User: The target is the Cupin 2 conserved barrel domain-containing protein from Aureobasidium.
Target sequence: MAPKSRKEAEAEVRGWGFSHVFTWTDRPNAHYPPHTHAGVTTHLVLKGSLTLTYPDDPDPRKEQCHVGDRFDVDANKCHEVWIGPEGCTYVIGE
Starting antibody, heavy variable domain then light: VH: QVQLQESGPGLVKPSETLSLTCAVSGHSFYSGDEWGWIRQPPGRGLEWIGSILNLARTFTNPSLKSRATISVDTSKNQFSLKLNSVTAADTAVYYCARFAIPPDRREYWGQGTLVTVSS VL: DIQLTQSPSFLSASVGDRVTIICRASQGIDSSVAWYQQKPGKAPKLLIYAVDNLASGVPSRFSGSGSGTEFTLTISSLQPEDFATYYCQQSDLDSWTFGQGTKVEIK

This is the structural model for those sequences.
């Protein structure tokens, strides 16, 4: 199965119903401390990996995401992200 | 609104160290953002010097090798550039900037400060 | 290190013209391409990020496109306030690079 191109992946995320869609690449081991967004966001991993946690959950667990994985974050849901050692490229939908 | 302001000596002698500070106001540091230094020689294009991420991880333009050091002082809400062993080629307008995380995606730049390297 | 070369380095255009600036990269870039506008005596201003996304407050006459090693900034109808120098920028690898700039002047 051929890797999904940026344009194909962005089209897929638009097809999920997100109107503002773009691709982002983070540096290896980048850290996003706990933060929120005003609206629902979706993320589709194209390259590399990341780890996600919801620190305000009662028993927060880390979830690892790899190529092809999707995760959505609810509006105003506090989350924290660590980018994998190879970096991460992912499509964001808002 | 977030504002960035460069400060430091406008004149530096060759072989000495260029030192600049960027004061950040209107917002506290978010360590998930990337904070950087960019310069522009008079009449020339833009050159990224380096950045600091997560208050500790630095990335530096290979052309500046290990001459450039970027650091953060969170108690003063400032970050700084040191550029060692300067020559006339280091004469430029120096800008500090905040490069936003994806949700914000807004950039903020200082007004720039001219640093002249001359005897 | 990824080198960026802009074409043209200089152009003269009239208000209302469609302007196209090309940025060519020495290696392929996934998505970490931005465009900046700079007026004399001012800091650069972000116009386009992630290849084709308008920055907040930027007029819709600006657009970006491209993939691989070629990226384009288009101004659909040049306005008097658009006379400036434009830079492409990439951040796909550890280091950031800028194109050499394209100066847009009024004819």
């Amino acid at each position: 199965m051929a890797p999904k191109s940026r344009k194909e992946a962005e089209a897929e995320v638009r097809g999920w119903g997100f109107s503002h869609v773009f691709t982002w690449t983070d540096r290896p081991n980048a850290h996003y401390p706990p933060h929120t967004h005003a609206g629902v966001t979706t993320h589709l991993v194209l390259k590399g990996s990341l780890t996600l946690t919801y620190p305000d959950d009662p028993d927060p667990r880390k979830e690892q995401c790899h190529v092809g994985d999707r995760f959505d974050v609810d509006a105003n849901k506090c989350h924290e992200v660590w980018i994998g050692p190879e970096g991460c490229t992912y499509v964001i939908g808002e | 609104q977030v504002q960035l302001q460069e400060s430091g000596p406008g004149l530096v002698k060759p072989s000495e160290t260029l030192s600049l500070t960027c004061a950040v106001s209107g917002h506290s540091f978010y360590s998930g953002d990337e904070w950087g230094w960019i310069r522009q020689p008079p009449g020339r294009g833009l050159e990224w010097i380096g950045s600091i991420l997560n208050l500790a991880r630095t990335f530096t333009n290979p052309s500046l090798k290990s001459r450039a050091t970027i650091s953060v002082d969170t108690s003063k809400n400032q970050f700084s550039l040191k550029l060692n062993s300067v020559t006339a080629a280091d004469t430029a307008v120096y800008y500090c900037a905040r490069f936003a995380i994806p949700p914000d995606r807004r950039e903020y730049w200082g007004q720039g400060t001219l640093v002249t390297v001359s005897s | 290190d990824i080198q960026l070369t802009q074409s043209p380095s200089f152009l003269s255009a009239s208000v209302g013209d469609r302007v196209t600036i090309i940025c060519r990269a020495s290696q392929g870039i996934d998505s970490s391409v931005a465009w900046y506008q700079q007026k004399p005596g001012k800091a650069p201003k972000l116009l386009i990020y992630a290849v084709d996304n308008l920055a907040s407050g930027v007029p819709s006459r600006f657009s970006g496109s491209g993939s691989g090693t070629e990226f384009t900034l288009t101004i659909s109808s040049l306005q008097p306030e658009d006379f400036a120098t434009y830079y492409c920028q990439q951040s796909d690898l550890d280091s950031w690079t800028f194109g050499q700039g394209t100066k847009v002047e009024i004819k």
Every structure and every effect on binding discussed here comes from a prediction model, not from a laboratory test. Residues are numbered sequentially along each chain. Round 1 makes one mutation in the second heavy-chain loop, CDR-H2: heavy Asn54Asp. How does it fare?

Expert: It comes out behind in the prediction, so the starting antibody remains the working design. Heavy Asn54 uses its side chain to hydrogen-bond the backbone of the target's His31, and it also rests against that residue. Asp54 is modelled making the same contacts, so they don't explain the result. What does change is charge: a neutral amide becomes a negative acid, which may suit this spot less well.

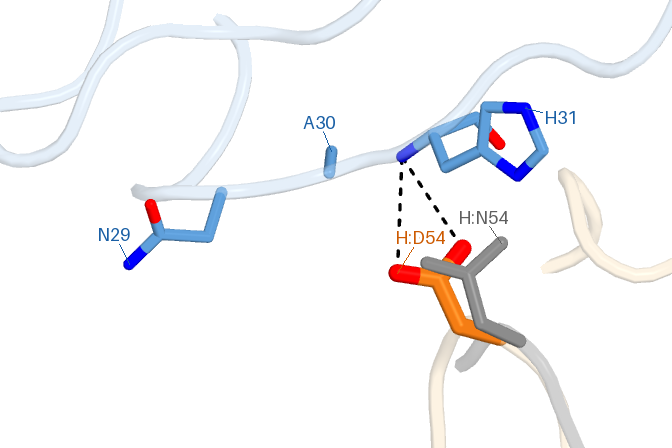
Close-up of heavy Asn54Asp, with the old side chain in gray, the new one in orange and the target's Asn29, Ala30 and His31 in blue. Here and below, any dashes link polar atoms that lie close in one sampled model; the text follows the consensus of the predictions, so the two can differ.

User: Round 2 moves to the light chain with three mutations together: Tyr49Glu in the framework, Asp52Leu in CDR-L2 and Asp94Glu in CDR-L3. What does the model say?

Expert: The trio is expected to hurt, and none of it is kept. Light Tyr49 had hydrogen-bonded the target's His20 and packed against Phe22; Glu49 only grazes Trp24. Light Asp52 had paired its negative charge with the target's Arg6, though it also sat near the like-charged Glu10. Leu52 loses the salt bridge and touches its surroundings only lightly. At position 94, the backbone hydrogen bond to the target's Arg27 disappears. Elsewhere, heavy Pro103 gains contact with His35 while heavy Ile101 loses Tyr32. Losing an aromatic ring and a charge pair fits the poorer result, but the three mutations can't be judged separately here.

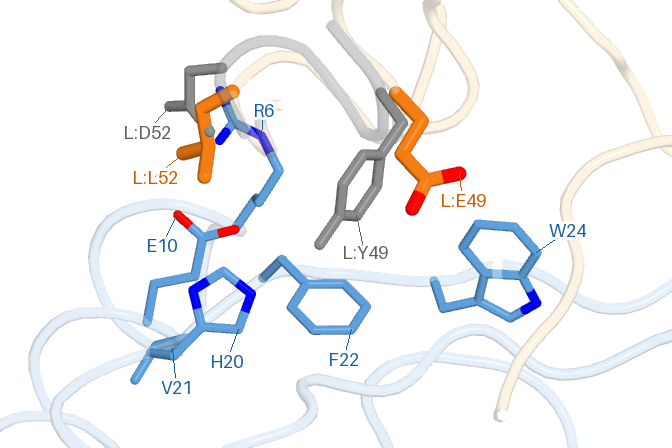
Close-up of light Asp52Leu and Tyr49Glu, with the target's Arg6, Glu10, His20, Val21, Phe22 and Trp24.

User: Round 3 changes light position 49 alone, from the same working design: Tyr49Asn. Does a neutral polar residue do the job?

Expert: It is inferior by the score, and Tyr49 stays. The hydrogen bond to the target's His20 and the packing on Phe22 both go, leaving Asn49 with little more than a brush against Trp24. The likely reason is size and aromaticity: asparagine is polar, but it has no ring to cover Phe22. Because this is a single mutation, the loss belongs to position 49 itself.

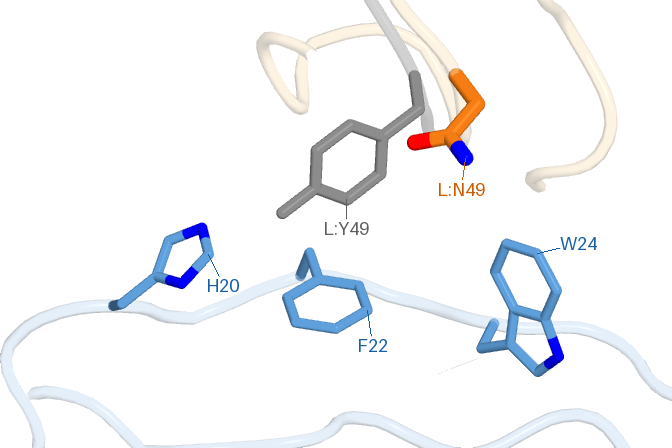
Close-up of light Tyr49Asn beside the target's His20, Phe22 and Trp24.

User: Round 4 is heavy Tyr30Ser, in CDR-H1. That removes a whole aromatic ring. What happens?

Expert: The mutation is predicted to be tolerated, with binding about level, and the working design keeps Tyr30. In this design neither the tyrosine nor the serine holds a steady contact with the target. A large side chain that isn't engaged can probably be trimmed at little cost, which would account for the even result.

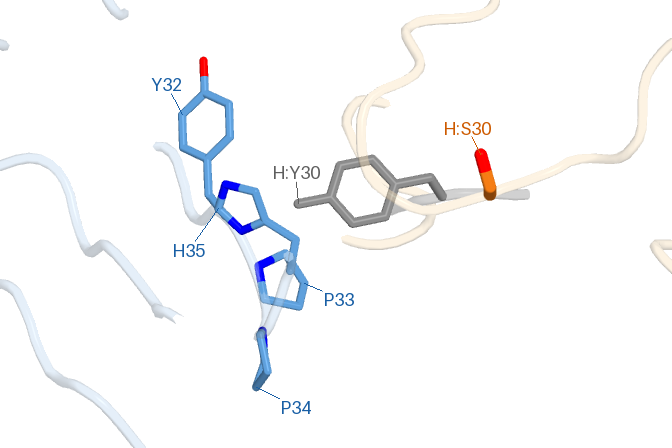
Close-up of heavy Tyr30Ser, with the target's Tyr32, Pro33, Pro34 and His35 nearby.

User: Round 5 combines heavy Arg105Lys in CDR-H3 with light Tyr49Ser in the framework and light Asn53Ser in CDR-L2. How does the combination score?

Expert: It is predicted to be strongly damaging, and the working design is unchanged. Before the change, heavy Arg105 forms a salt bridge with the target's Glu94 and packs on Phe22, light Tyr49 holds His20 and Phe22, and light Asn53 lightly touches His20, Val21 and Phe22. Afterwards the model settles on no reliable arrangement, so the new side chains can't be assigned contacts. Serine is much smaller than tyrosine and lacks its ring, which probably contributes given round 3, but the shares of the other two mutations remain open.

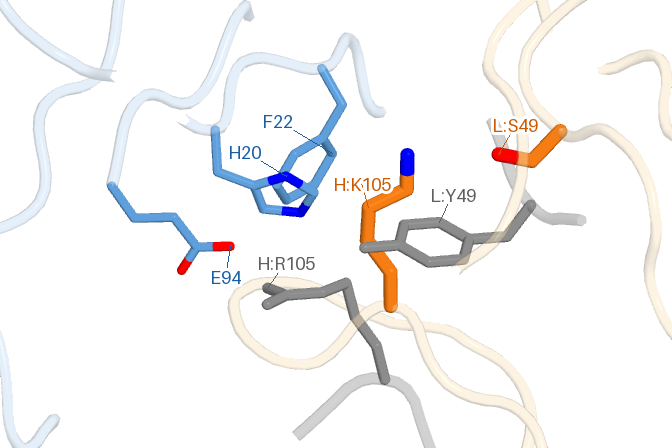
Close-up of heavy Arg105Lys and light Tyr49Ser, with the target's His20, Phe22 and Glu94.

User: Round 6 tests light Asn53Asp by itself, in CDR-L2. Is the acid any use there?

Expert: By the model, this version is less likely to bind, and Asn53 is retained. That is surprising on contacts alone. Asn53 only skims His20, Val21 and Phe22, whereas Asp53 hydrogen-bonds His20 and packs on both His20 and Phe22. The heavy chain gains too: Ser31 and Gly32 hydrogen-bond the target's His31, and Leu53 reaches Arg27. The contacts therefore don't explain the drop. More listed contacts don't guarantee a better prediction.

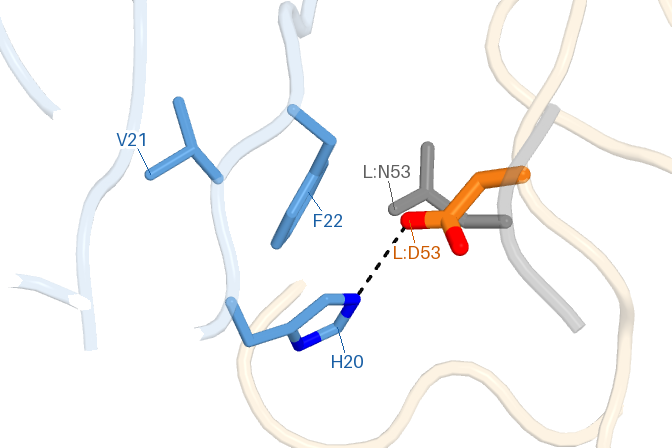
Close-up of light Asn53Asp against the target's His20, Val21 and Phe22.

User: Round 7 is light Val51Asn, also in CDR-L2. What does swapping an aliphatic side chain for a polar one do?

Expert: It drops below the working design in the ranking, so Val51 stays. Both residues pack on the target's Arg6. With Asn51, light Ser32 and the backbone of light Ala50 gain hydrogen bonds to Arg6, but light Asp52 loses its salt bridge with that same arginine. Light Ser31 also comes away from Thr23, and heavy Ile101 from Tyr32. The lost charge pair is a plausible reason, with the new hydrogen bonds apparently not making up for it.

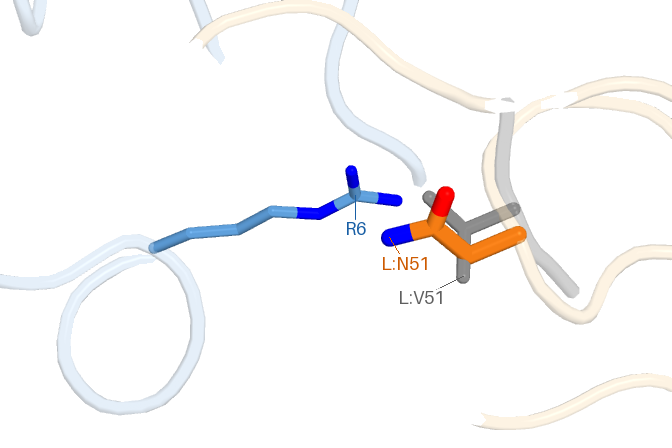
Close-up of light Val51Asn next to the target's Arg6.

User: Round 8 returns to CDR-H1 with heavy Ser31Glu. Does a longer, charged side chain change the picture?

Expert: Hardly: the two versions rank about the same, and Ser31 is kept. Serine makes only slight contact with the target's Pro33, while the longer glutamate packs against it. Proline offers no charge for the new acid to pair with, which may be why the extra contact brings no clear predicted benefit.

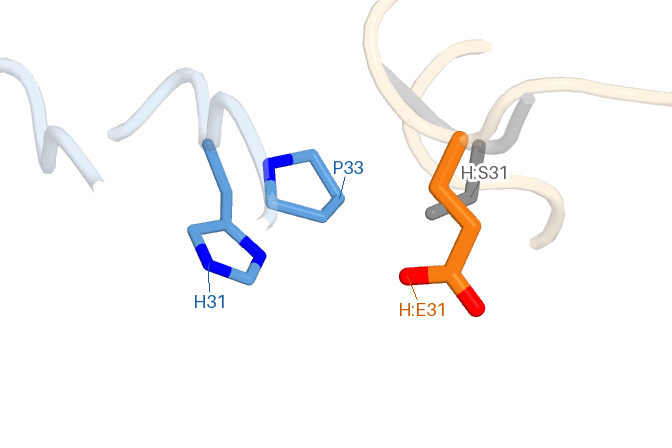
Close-up of heavy Ser31Glu with the target's His31 and Pro33.

User: Round 9 is light Asp94Phe, in CDR-L3. Asp94 reaches the target's Arg27 through its backbone. What does the phenylalanine do?

Expert: It comes out ahead in the prediction, and Phe94 is carried forward into a new working design. The backbone hydrogen bond to Arg27 survives, since it doesn't depend on the side chain, and the ring now packs on the target's Pro28. Heavy Pro103 also gains contact with His35. The probable advantage is a broad nonpolar surface set against a proline, where aspartate had offered only a small charged group.

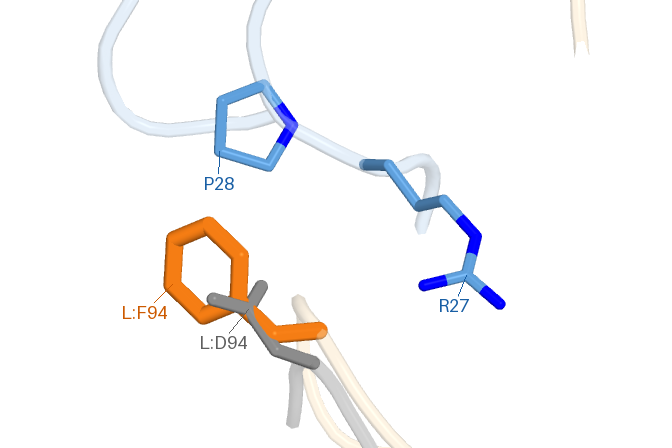
Close-up of light Asp94Phe with the target's Arg27 and Pro28.

User: Round 10 builds on that with heavy Ala100Ile, in CDR-H3. How does the larger aliphatic residue compare?

Expert: Heavy Ile100 is predicted to be advantageous and joins Phe94 in the working design. Alanine scarcely met the target's Trp24; isoleucine packs against it. One contact is lost, the hydrogen bond between light Tyr49 and His20, yet the overall prediction still improves. Greater nonpolar bulk against a large aromatic residue is the likely reason.

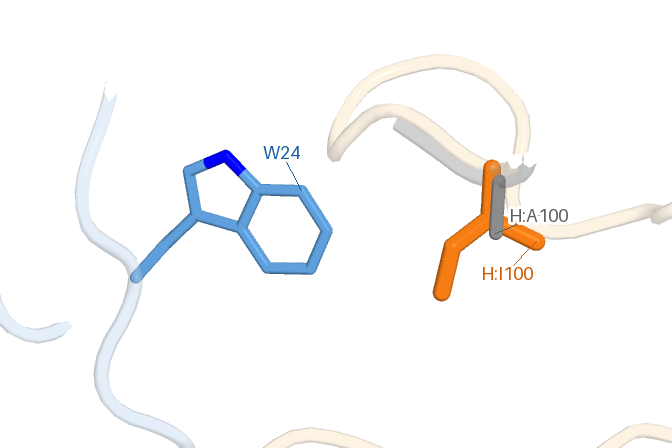
Close-up of heavy Ala100Ile against the target's Trp24.

User: Round 11 makes three mutations: heavy Pro102Leu in CDR-H3, light Ser31Thr in CDR-L1 and light Asn53Tyr in CDR-L2. Do they help together?

Expert: No, the set is expected to hurt, and the working design carries on without it. Again, many contacts look richer. Heavy Pro102 packs on Trp24, Tyr32 and Ile92; Leu102 keeps those and adds Phe22 and Tyr90. Light Thr31 stays on Thr23 and gains a hydrogen bond to Thr25. Light Tyr53 keeps Phe22 but trades its hydrogen bond to His20 for one to Glu94. Meanwhile light Tyr49 shifts from Phe22 to Trp24, and heavy Ile101 loses Tyr32. Crowding from the bulkier side chains may be displacing these neighbors, but no single mutation can be blamed.

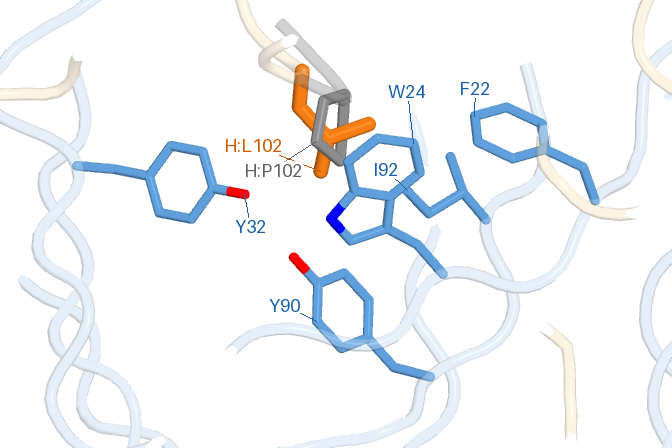
Close-up of heavy Pro102Leu with the target's Phe22, Trp24, Tyr32, Tyr90 and Ile92.

User: Round 12 joins heavy Arg105Phe in CDR-H3 to light Leu93Lys and light Ser95Thr, both in CDR-L3. What is the verdict?

Expert: The combination falls far behind in the prediction, and nothing is carried forward. Heavy Phe105 still packs on the target's Phe22 but can't form the salt bridge that Arg105 made with Glu94. Light Leu93 had a backbone hydrogen bond to Arg27 and packed on Pro28; Lys93 has no steady contact. Light Ser95 goes from a faint touch on Arg27 to none. Heavy Glu34 and light Phe94 pick up some packing, while heavy Pro102 and Pro103 lose Tyr32. Charge offers a sensible reading, with one attraction removed and a lysine placed near the target's positive Arg27, though the mutations aren't separated.

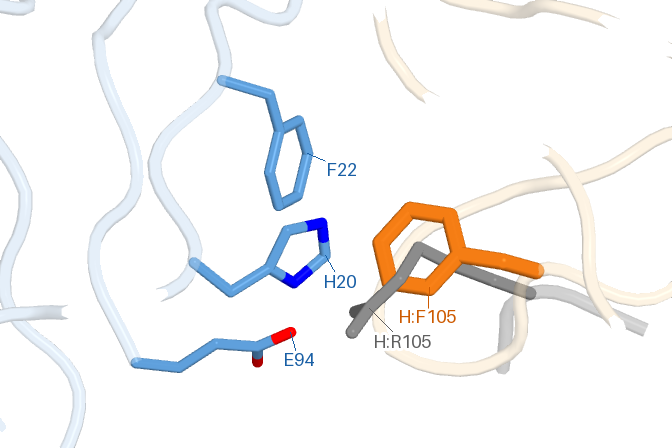
Close-up of heavy Arg105Phe with the target's His20, Phe22 and Glu94.

User: Round 13 is all in the light chain: Ser31Ala in CDR-L1, Tyr49Val in the framework and Leu93Pro in CDR-L3. How does it do?

Expert: It is far inferior by the score, so all three original residues remain. Ala31 keeps Thr23 and adds Arg6. Val49 packs on Trp24 instead of Phe22. Pro93 still meets Pro28 and gains Thr25, but the backbone hydrogen bond to Arg27 is gone. On the heavy chain, Glu34, Phe59 and Pro102 gain packing, while Arg57 loses its hydrogen bond to the backbone of Pro28, Ile100 leaves Trp24 and Pro102 leaves Tyr32. Valine's lack of an aromatic ring may be part of the problem, but the individual contributions are unresolved.

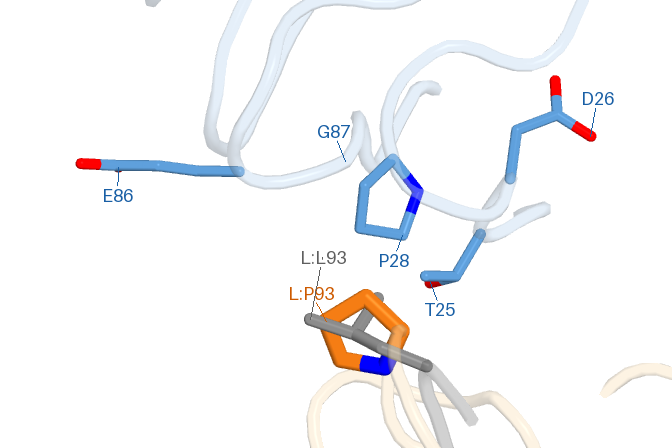
Close-up of light Leu93Pro with the target's Thr25, Asp26, Pro28, Glu86 and Gly87.

User: Round 14 pairs heavy Ile100Val in CDR-H3 with light Ser32Phe in CDR-L1 and light Tyr49Asn in the framework. What does the model predict?

Expert: A large loss, leaving the working design as it was. Heavy Ile100 had packed on Trp24, light Tyr49 on Phe22, and light Ser32 had only just met Thr25. With the mutations, the predicted complex is too uncertain to read contacts from. Asn49 again removes the ring, and it ranked behind when tested alone in the starting antibody, so it is a reasonable suspect. Val100 and Phe32 can't be cleared or blamed.

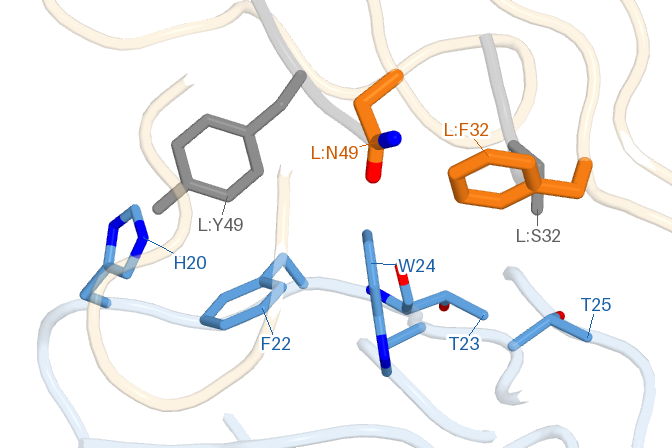
Close-up of light Tyr49Asn and Ser32Phe, with the target's His20, Phe22, Thr23, Trp24 and Thr25.

User: Round 15 isolates heavy Arg105Lys in the current working design. Does it matter which positive residue sits there?

Expert: Very little: the mutation is predicted to be tolerated, at about the same rank, and Arg105 stays for now. Lys105 keeps both the salt bridge with the target's Glu94 and the packing on Phe22, and light Tyr49 regains its hydrogen bond to His20. The shared positive charge probably explains why the two are interchangeable.

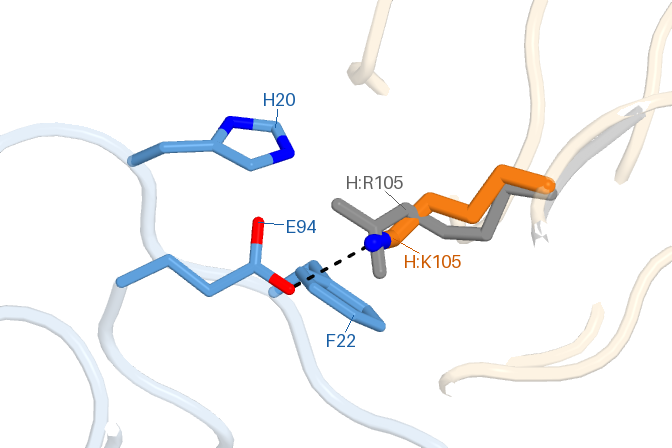
Close-up of heavy Arg105Lys with the target's His20, Phe22 and Glu94.

User: Round 16 uses heavy Arg105Lys again, now with light Ser32Asn in CDR-L1 and light Val51Ile in CDR-L2. Where does that land?

Expert: This version is more likely to bind, by the model, and all three mutations enter the working design. Lys105 keeps its salt bridge and packing. Light Asn32 packs on Trp24 and Thr25 and hydrogen-bonds the backbone of Thr25, where Ser32 had made only marginal contact. Ile51 stays on Arg6, as Val51 did. Light Ser31 also gains Trp24 and a hydrogen bond to the backbone of Thr25, heavy Pro102 gains Phe22, and light Asp30 loses a backbone hydrogen bond to Arg6. Since Arg105Lys alone was neutral, the gain more likely comes from the light chain, perhaps from asparagine's greater polar reach, but Ser32Asn and Val51Ile weren't separated.

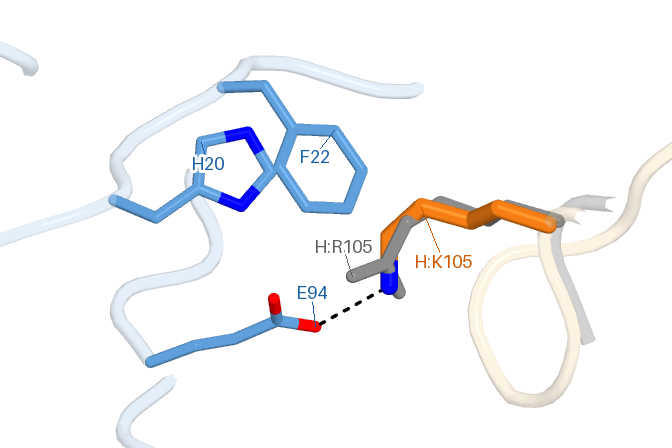
Close-up of heavy Arg105Lys, as made in this round, with the target's His20, Phe22 and Glu94.

User: Which design finishes best, and how does it compare with the start?

Expert: The round 16 design does, and it is predicted to be far better than the starting antibody. It carries heavy Ala100Ile and Arg105Lys, with light Ser32Asn, Val51Ile and Asp94Phe.
Final design, heavy then light: VH: QVQLQESGPGLVKPSETLSLTCAVSGHSFYSGDEWGWIRQPPGRGLEWIGSILNLARTFTNPSLKSRATISVDTSKNQFSLKLNSVTAADTAVYYCARFIIPPDKREYWGQGTLVTVSS VL: DIQLTQSPSFLSASVGDRVTIICRASQGIDSNVAWYQQKPGKAPKLLIYAIDNLASGVPSRFSGSGSGTEFTLTISSLQPEDFATYYCQQSDLFSWTFGQGTKVEIK

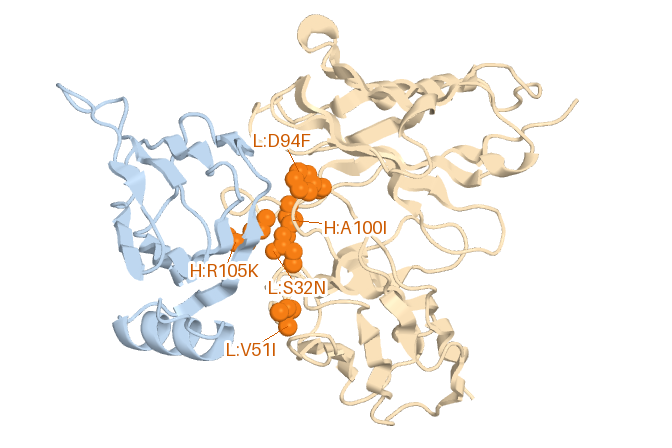
The whole final complex, with the target in pale blue, the binder in pale orange and the side chains that differ from the start as orange spheres.

User: So what does this target want from a binder?

Expert: The predictions favor nonpolar and aromatic side chains over the target's exposed rings and prolines, framed by well-placed charges. Light position 49 wants tyrosine over Phe22: asparagine ranks behind on its own, and glutamate, serine and valine appear only in losing combinations. Light 94 favors phenylalanine against Pro28, and heavy 100 favors isoleucine over alanine against Trp24.

Heavy 105 appears to need a positive charge facing Glu94. Lysine and arginine are equivalent there, while phenylalanine belongs to a heavily losing set. Light Asp52 offers the opposite charge to Arg6, and its salt bridge is missing in two losing rounds. Light 51, beside it, suits an aliphatic residue better than asparagine, and light Asn32 looks promising near Thr25, though its benefit is not isolated.

Avoid acids at heavy 54 and light 53, where asparagine ranks higher than aspartate. Replacing light Leu93 with lysine or proline also looks risky, though both were tested only in groups. Heavy 30 and 31 seemed forgiving in the starting design, but Tyr30 does touch Pro33 and His35 in the final model, so that freedom may not last. Above all, a longer list of contacts is not enough: several losing mutations had one.